# Reshaping a minibinder against a Salibacter DUF2141 protein

A phenylalanine on a loop of the target, a DUF2141 domain-containing protein from Salibacter, lies among side chains from two helices of an 89-residue minibinder. None of these binders has been made or assayed, so all structures and binding effects are predictions.

Target sequence: MVKFSNFLLLSIFSFALFGFQTGSRCDLTVKFPQLENLEGKILIKLLNEDEELVDRAIVNVKRGVPQYTFMKLKAGSYAVVAFQDLNGNKDIDKGFFGQPTEPYGFSNNVRGTFGPPSFEKQLFTLSGNKVIEVILD

Starting binder: EEEEELIKGLTEEQKAYVKELRYLVEKAFEALKDDAEIFQYYANAFKKLYKKAEKKFNKKDAPKLYKLMEKFRKIMRWLQFLLFWNRNQ

Co-folded model of the target and the binder:
Amino acid sequence: MVKFSNFLLLSIFSFALFGFQTGSRCDLTVKFPQLENLEGKILIKLLNEDEELVDRAIVNVKRGVPQYTFMKLKAGSYAVVAFQDLNGNKDIDKGFFGQPTEPYGFSNNVRGTFGPPSFEKQLFTLSGNKVIEVILD
Amino acid sequence: EEEEELIKGLTEEQKAYVKELRYLVEKAFEALKDDAEIFQYYANAFKKLYKKAEKKFNKKDAPKLYKLMEKFRKIMRWLQFLLFWNRNQ
Repeated sequence: MVKFSNFLLLSIFSFALFGFQTGSRCDLTVKFPQLENLEGKILIKLLNEDEELVDRAIVNVKRGVPQYTFMKLKAGSYAVVAFQDLNGNKDIDKGFFGQPTEPYGFSNNVRGTFGPPSFEKQLFTLSGNKVIEVILD
Repeated sequence: EEEEELIKGLTEEQKAYVKELRYLVEKAFEALKDDAEIFQYYANAFKKLYKKAEKKFNKKDAPKLYKLMEKFRKIMRWLQFLLFWNRNQ
């Protein structure tokens, strides 16, 4: 005894709903030119205008310009923050005055004198596919 | 270490500023993992003392002092970055 009717009705209805999600989505490519050290990994966070985490990534540092693409983002304002983890050795519980700081940076390549630049200065508008460069220093 | 050589070239007043700036960085570092309010207290104290030192000592007249001050400022700036980074989990 075979039941046949269920499969056709479900597939027809599901197909119509997915057509609505193909609206304006943007790809953001982040490049990290001019690295002085070609070792370790780059840790990347993408934040929205409310300073909330949207996505994150880790890329291996290679010869050339390391990069990562965040795909299918809603149009809007974002900030990127990243740093280069040179060896995964982040033991800040030991005498840290002898340890080097690690390279880091923000979108728009803004920096603060005593800490991060204001978040407003980090923000950029994404309204189509975009490529940005972030200098880690 | 180069830090020790720079310190030897300072006046006693300049050494006092270096000692206090270093202390404030150390206290901010100790608070980094556990208490953002305590961290910000020491980071703000560091900023105030750093600016006070800039008013009192000219960079051209006190190059060794400024080399130490800039080292501590860069460390404090890195600690502030780590706090910002860890906030967005």

That phenylalanine is target F114, met by binder helices 3 and 4. Helices 2 and 4 flank target F96 and F97, and the end of helix 4 rests on the target's strands. Each candidate adds binder replacements to the parent sequence, the best design up to that point.

## F72Y and R77Q

F72Y and R77Q together are predicted to boost binding. Binder Y72 contacts target F97 as phenylalanine did. Binder Q77 keeps the hydrogen bond to target Y104 and adds one to the backbone of target G112. It also removes a positive charge near target R111, plausibly easing repulsion. Both replacements enter the parent sequence.

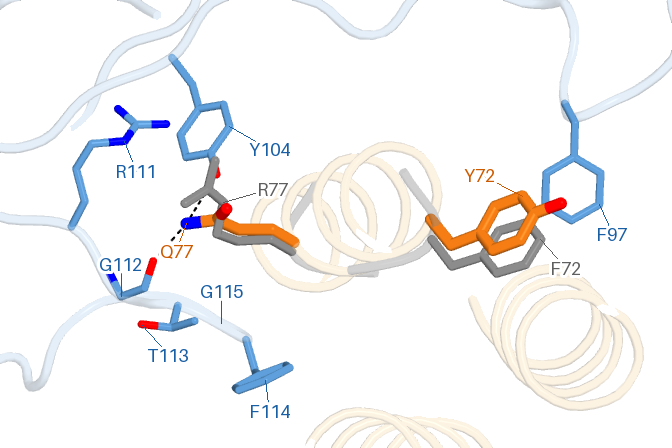
R77Q and F72Y near target F97, Y104, R111 and G112, with old side chains gray, new ones orange and target residues blue. These views use one predicted model apiece and draw its polar contacts as dashes; some don't hold up in repeat predictions, and the text doesn't count them.

## K71R and Q80N

The computed effect of K71R with Q80N is neutral. Binder R71 loses lysine's contact with target F97, including a backbone hydrogen bond. The shorter amide of N80 still reaches the backbone of target F114 and touches G115. Neither replacement is kept.

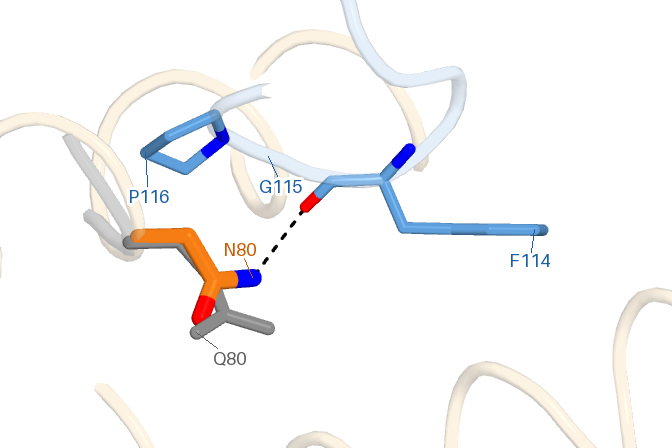
Q80N beside target F114, G115 and P116.

## F29L and W85L

As a result of F29L and W85L, much predicted affinity is lost. Binder L29 shifts from target F96 to K94. Binder W85 spans target L43, I44, K45, V81 and F83, whereas L85 no longer reaches L43 or I44. Leucine is probably too small to cover this broad, largely nonpolar surface.

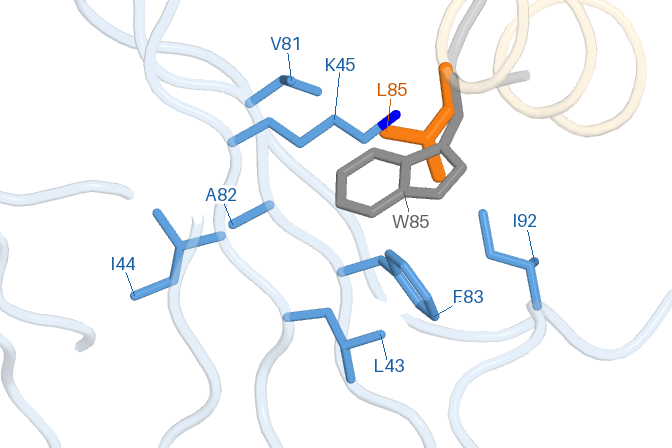
W85L among target L43, I44, K45, V81 and F83.

## K71M and W85L

Relative to the parent sequence, K71M with W85L makes the modelled interaction far weaker. No reliable bound structure emerges, so the new contacts are unknown. W85L is shared with the previous candidate, which casts suspicion on losing the tryptophan.

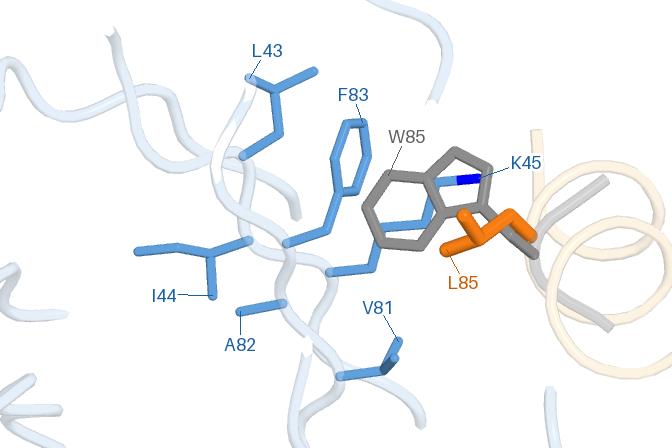
W85L near target L43, K45, V81 and F83.

## Q77T and Q80I

If Q77T and Q80I are introduced, binding is expected to weaken. The short binder T77 only grazes the target, giving up hydrogen bonds to target Y104 and G112. Binder I80 lies against target F114 and G115 but loses the bond to F114's backbone. Nonpolar contact may be a poor exchange for these polar ones.

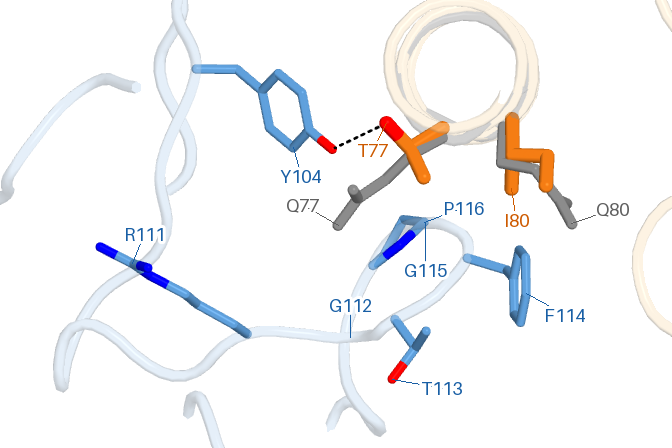
Q77T and Q80I near target Y104, G112, F114 and G115.

## E3R and F81Y

With E3R and F81Y introduced, predicted affinity falls sharply. Binder position 3 hardly meets the target in either form. Binder F81 sits against target V81, F83, Y104 and F106. Tyrosine hydrogen-bonds to the backbone of target A82 but loses V81 and F83, suggesting that its hydroxyl displaces the ring.

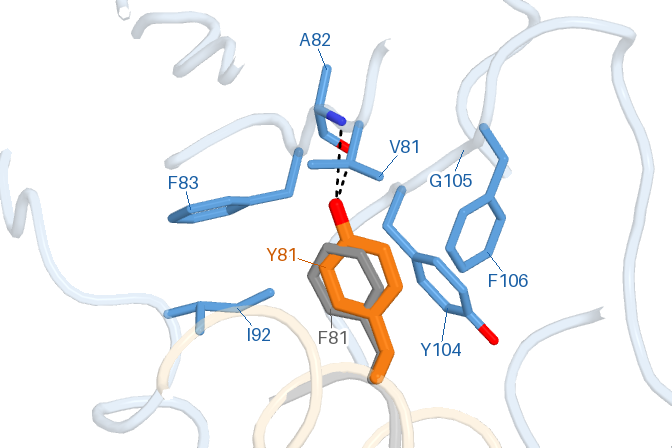
F81Y among target V81, A82, F83, Y104 and F106.

## F81H and F84K

F81H and F84K appear to compromise predicted binding severely, and no trustworthy complex is obtained. In the parent sequence, binder F84 extends the nonpolar contact of F81 across target L47, V81, F106 and P116. A polar ring and a charged chain probably suit this surface poorly.

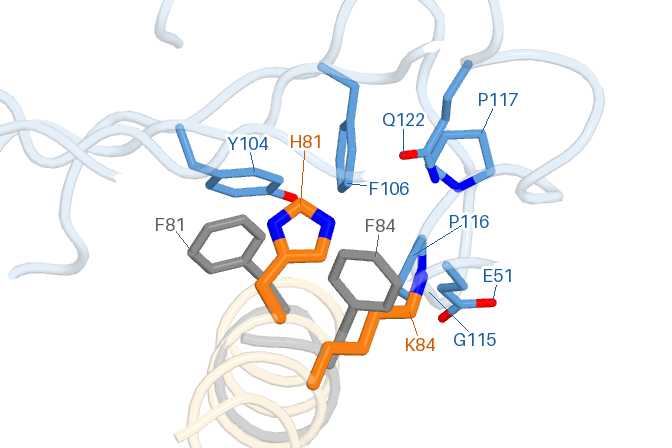
F84K and F81H, laid onto the parent sequence's pose, near target E51, Y104, F106 and P116.

## I75Q and F81D

The modelled effect of I75Q with F81D is strongly negative. Binder Q75 still touches target F96 and F97. Binder D81 hydrogen-bonds to target Y104 but leaves V81 and F83. That bond is unlikely to repay the cost of putting a charge where an aromatic ring sat.

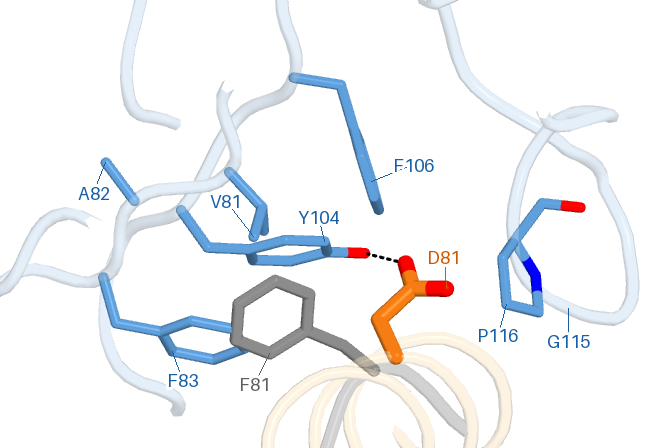
F81D near target V81, F83, Y104 and F106.

## W78Q, F84Y, N86R and N88I

As a result of W78Q, F84Y, N86R and N88I, predicted affinity is gained. Binder Q78 trades tryptophan's broad packing for a hydrogen bond to the backbone of target E102. Binder Y84 keeps a ring against target F106 and P116 while hydrogen-bonding to E51.

Binder I88, in the terminal loop, loses a bond to target E51's backbone, keeps its own backbone bond to target K45, and packs against K45, L47 and L53. Position 86 has no lasting contact before or after. The credit cannot be divided, and all four join the parent sequence.

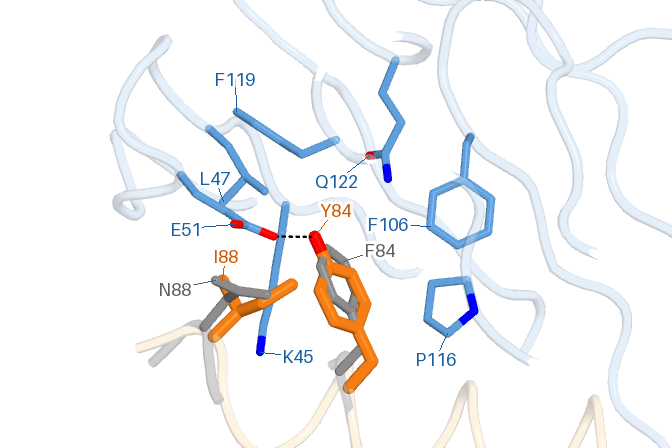
F84Y and N88I near target K45, L47, E51, F106 and P116.

## E26L, R73W, Q77K and F81W

Compared with the parent sequence, E26L, R73W, Q77K and F81W make the computed interaction much weaker. Binder L26 adds contact with target F96, and W73 preserves arginine's contacts with target T113 and F114. The likelier liabilities are K77, which returns positive charge near target R111, and the bulky W81, which loses target V81.

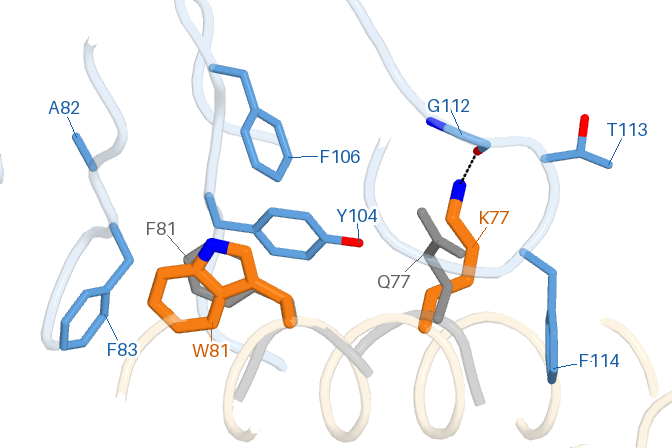
F81W and Q77K near target F83, Y104, F106, G112 and F114.

## R73M and Q77Y

If R73M and Q77Y are introduced, predicted binding weakens. Binder M73 keeps target F114 but loses its bond to the T113 backbone. Binder Y77 bonds there instead, abandoning glutamine's bonds to the backbones of target G112 and G115. A slender amide may fit this loop better than a ring.

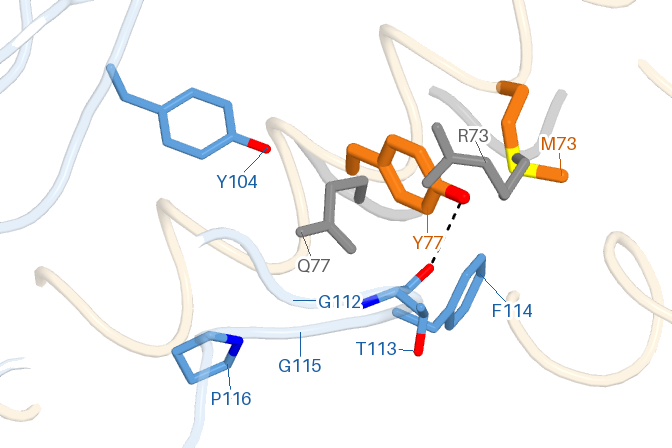
Q77Y and R73M along target G112, T113, F114 and G115.

## E26P, F81Y, Y84W and Q89L

With E26P, F81Y, Y84W and Q89L, modelled affinity drops steeply. Binder W84 keeps the bond to target E51 and adds L47 and V81, while binder L89 reaches target K45. However, binder Y81 again loses target F83. Binder P26 loses target F97, and proline may also distort helix 2.

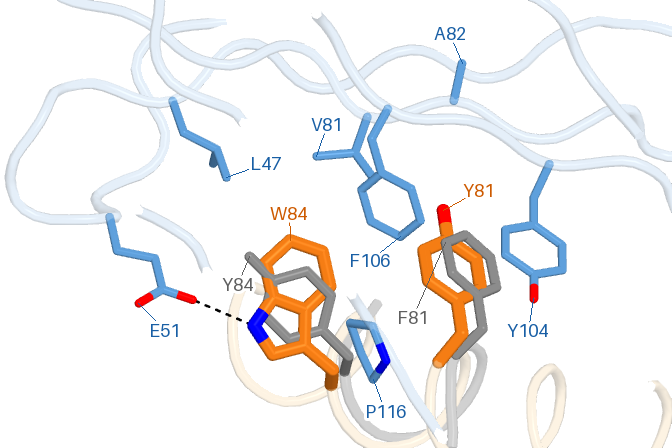
Y84W and F81Y near target L47, E51, V81, Y104 and F106.

## E3R, R22D, K47H and Q89L

E3R, R22D, K47H and Q89L are predicted to compromise binding heavily. Binder D22 only brushes target F96, where arginine packed. Binder H47 retains target F114, and positions 3 and 89 contribute little contact. These modest changes do not explain so large a loss. E3R and Q89L each accompanied F81Y earlier, which clouds the case against that tyrosine.

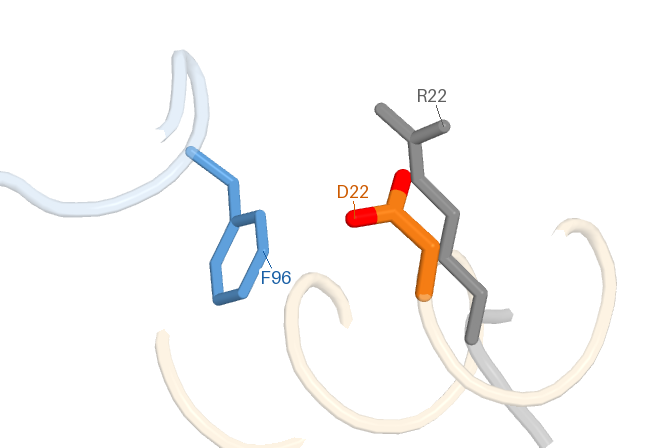
R22D beside target F96.

## E3L, R22Y, V25F and F29L

The predicted effect of E3L, R22Y, V25F and F29L is neutral. On helix 2, binder Y22 moves from target F96 to F97, while F25 and L29 move the other way. Binder L3 stays clear of the target. Both target rings remain covered, so this patch seems to accept different nonpolar arrangements. The parent sequence stands.

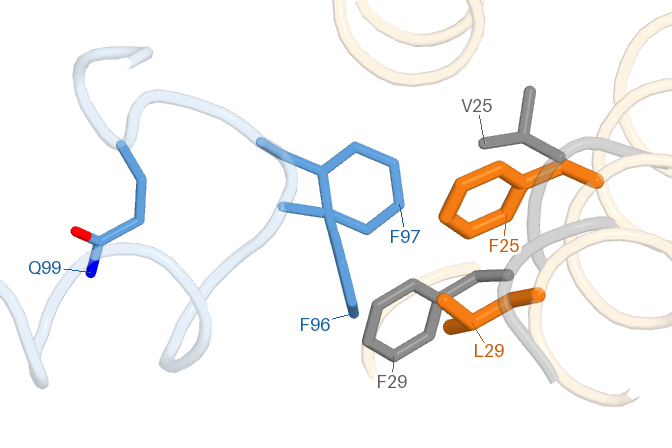
F29L and V25F near target F96, F97 and Q99.

## K71M and I75G

As a result of K71M and I75G, computed affinity rises. Binder M71 has no persistent target contact, and G75 gives up most of isoleucine's contact with target F96 and F97. Meanwhile binder V25 and E26 gain contact with target F96, and E26 hydrogen-bonds to its backbone. Removing bulk from helix 4 may let these rings settle against helix 2. Both replacements are carried forward.

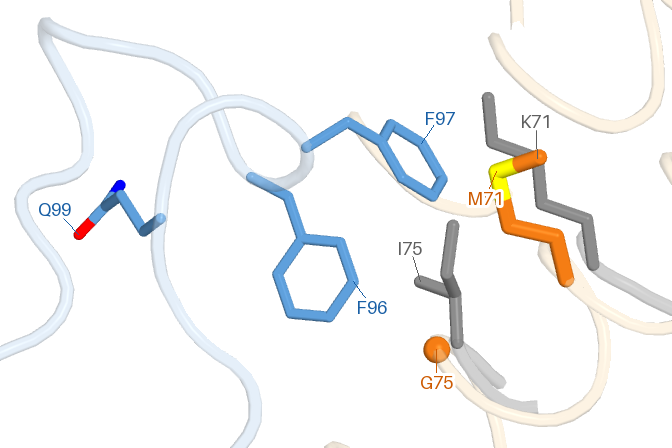
I75G and K71M near target F96, F97 and Q99.

## R22W and R73Q

Relative to the parent sequence, R22W and R73Q make the predicted interaction weaker. Binder W22 still meets target F97, and Q73 keeps target F114 and the bond to T113's backbone, though it packs less. Binder E26 loses both target F96 and F97, perhaps crowded out by the nearby tryptophan.

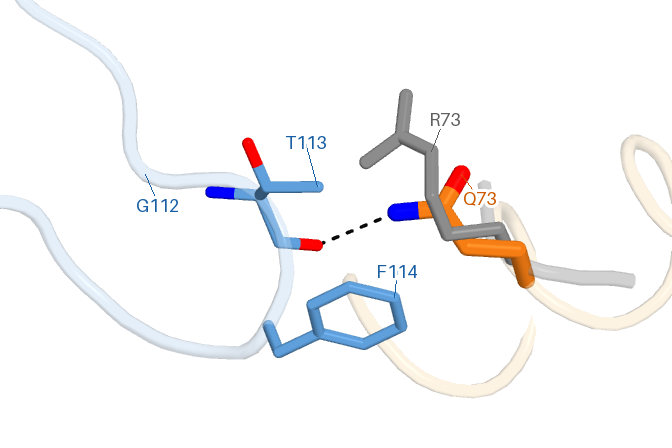
R73Q beside target G112, T113 and F114.

## Y23G and R73L

If Y23G and R73L are introduced, binding is expected to stay about the same. Binder position 23 makes no stable target contact either way. Binder L73 keeps target F114 but loses the T113 backbone bond, which binder Q77 picks up, so arginine seems dispensable here. Binder E26 also loses its bond to target F96, suggesting that this bond is not decisive. Neither replacement is adopted.

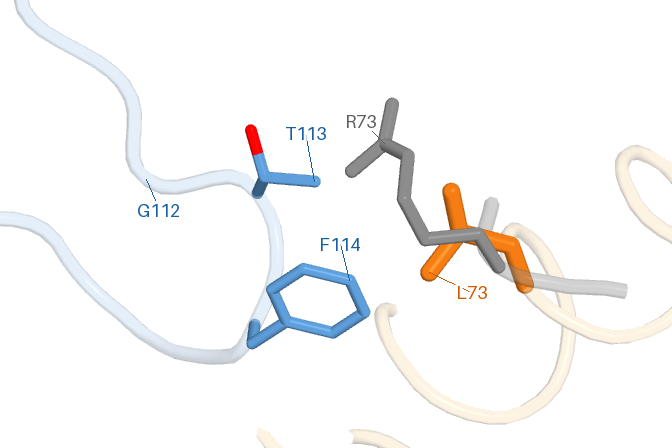
R73L beside target G112, T113 and F114.

## V25L, F29Y, E30L and Q80K

With V25L, F29Y, E30L and Q80K, predicted affinity falls. Binder F29 nestles among target K90, D91, I92, G95 and F96, but Y29 keeps only F96. Binder L25 loses target F97, L30 loses target I92, and K80 still touches target G115. Thinner packing along helix 2 is a plausible cause.

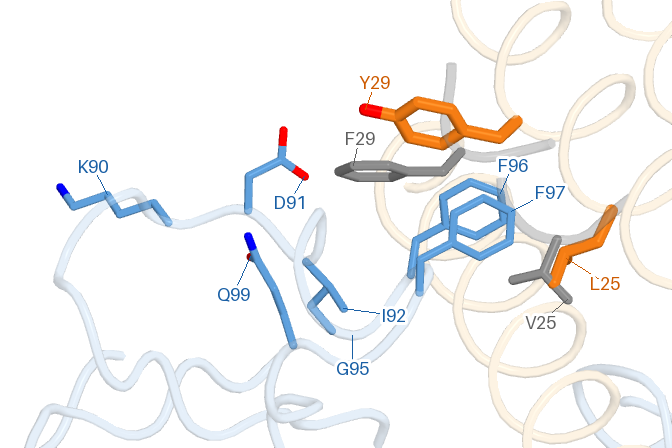
F29Y and V25L near target K90, I92, F96 and F97.

## What the predictions favor

The best design combines K71M, F72Y, I75G, R77Q, W78Q, F84Y, N86R and N88I. Its predicted binding is far better than the starting binder's, and its modelled interface is confident.

Final binder: EEEEELIKGLTEEQKAYVKELRYLVEKAFEALKDDAEIFQYYANAFKKLYKKAEKKFNKKDAPKLYKLMEMYRKGMQQLQFLLYWRRIQ

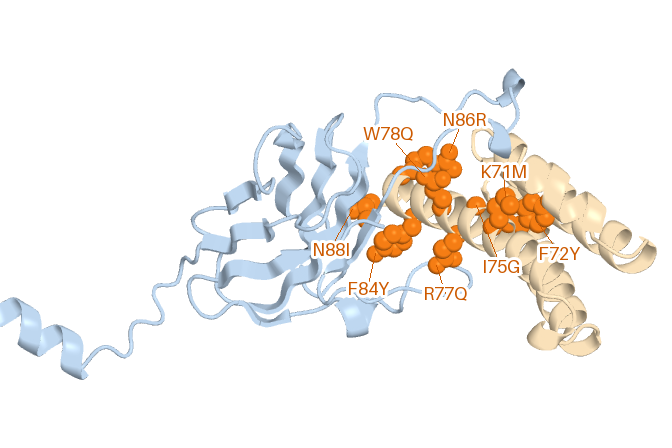
The final complex, with the target pale blue, the binder pale orange and side chains that differ from the start as orange spheres.

On the target's strands, the predictions favor phenylalanine at binder position 81 and tryptophan at 85. Every candidate changing either fares far worse, although neither is changed alone. Beside them, the favored design has a tyrosine at 84 that bonds to target E51 and a nonpolar isoleucine at 88 against target L47 and L53.

Along the target loop from G112 to G115, they favor a neutral amide at binder 77 that can reach the backbone, with binder F46, K47, Y50 and position 73 surrounding target F114. Binder Q78 adds a backbone bond at target E102. Around target F96 and F97, they favor nonpolar cover from binder 25 and 29, with room left at 75.

They argue against polar, charged or larger side chains at binder 81, a smaller one at 85, and positive charge at 77 near target R111.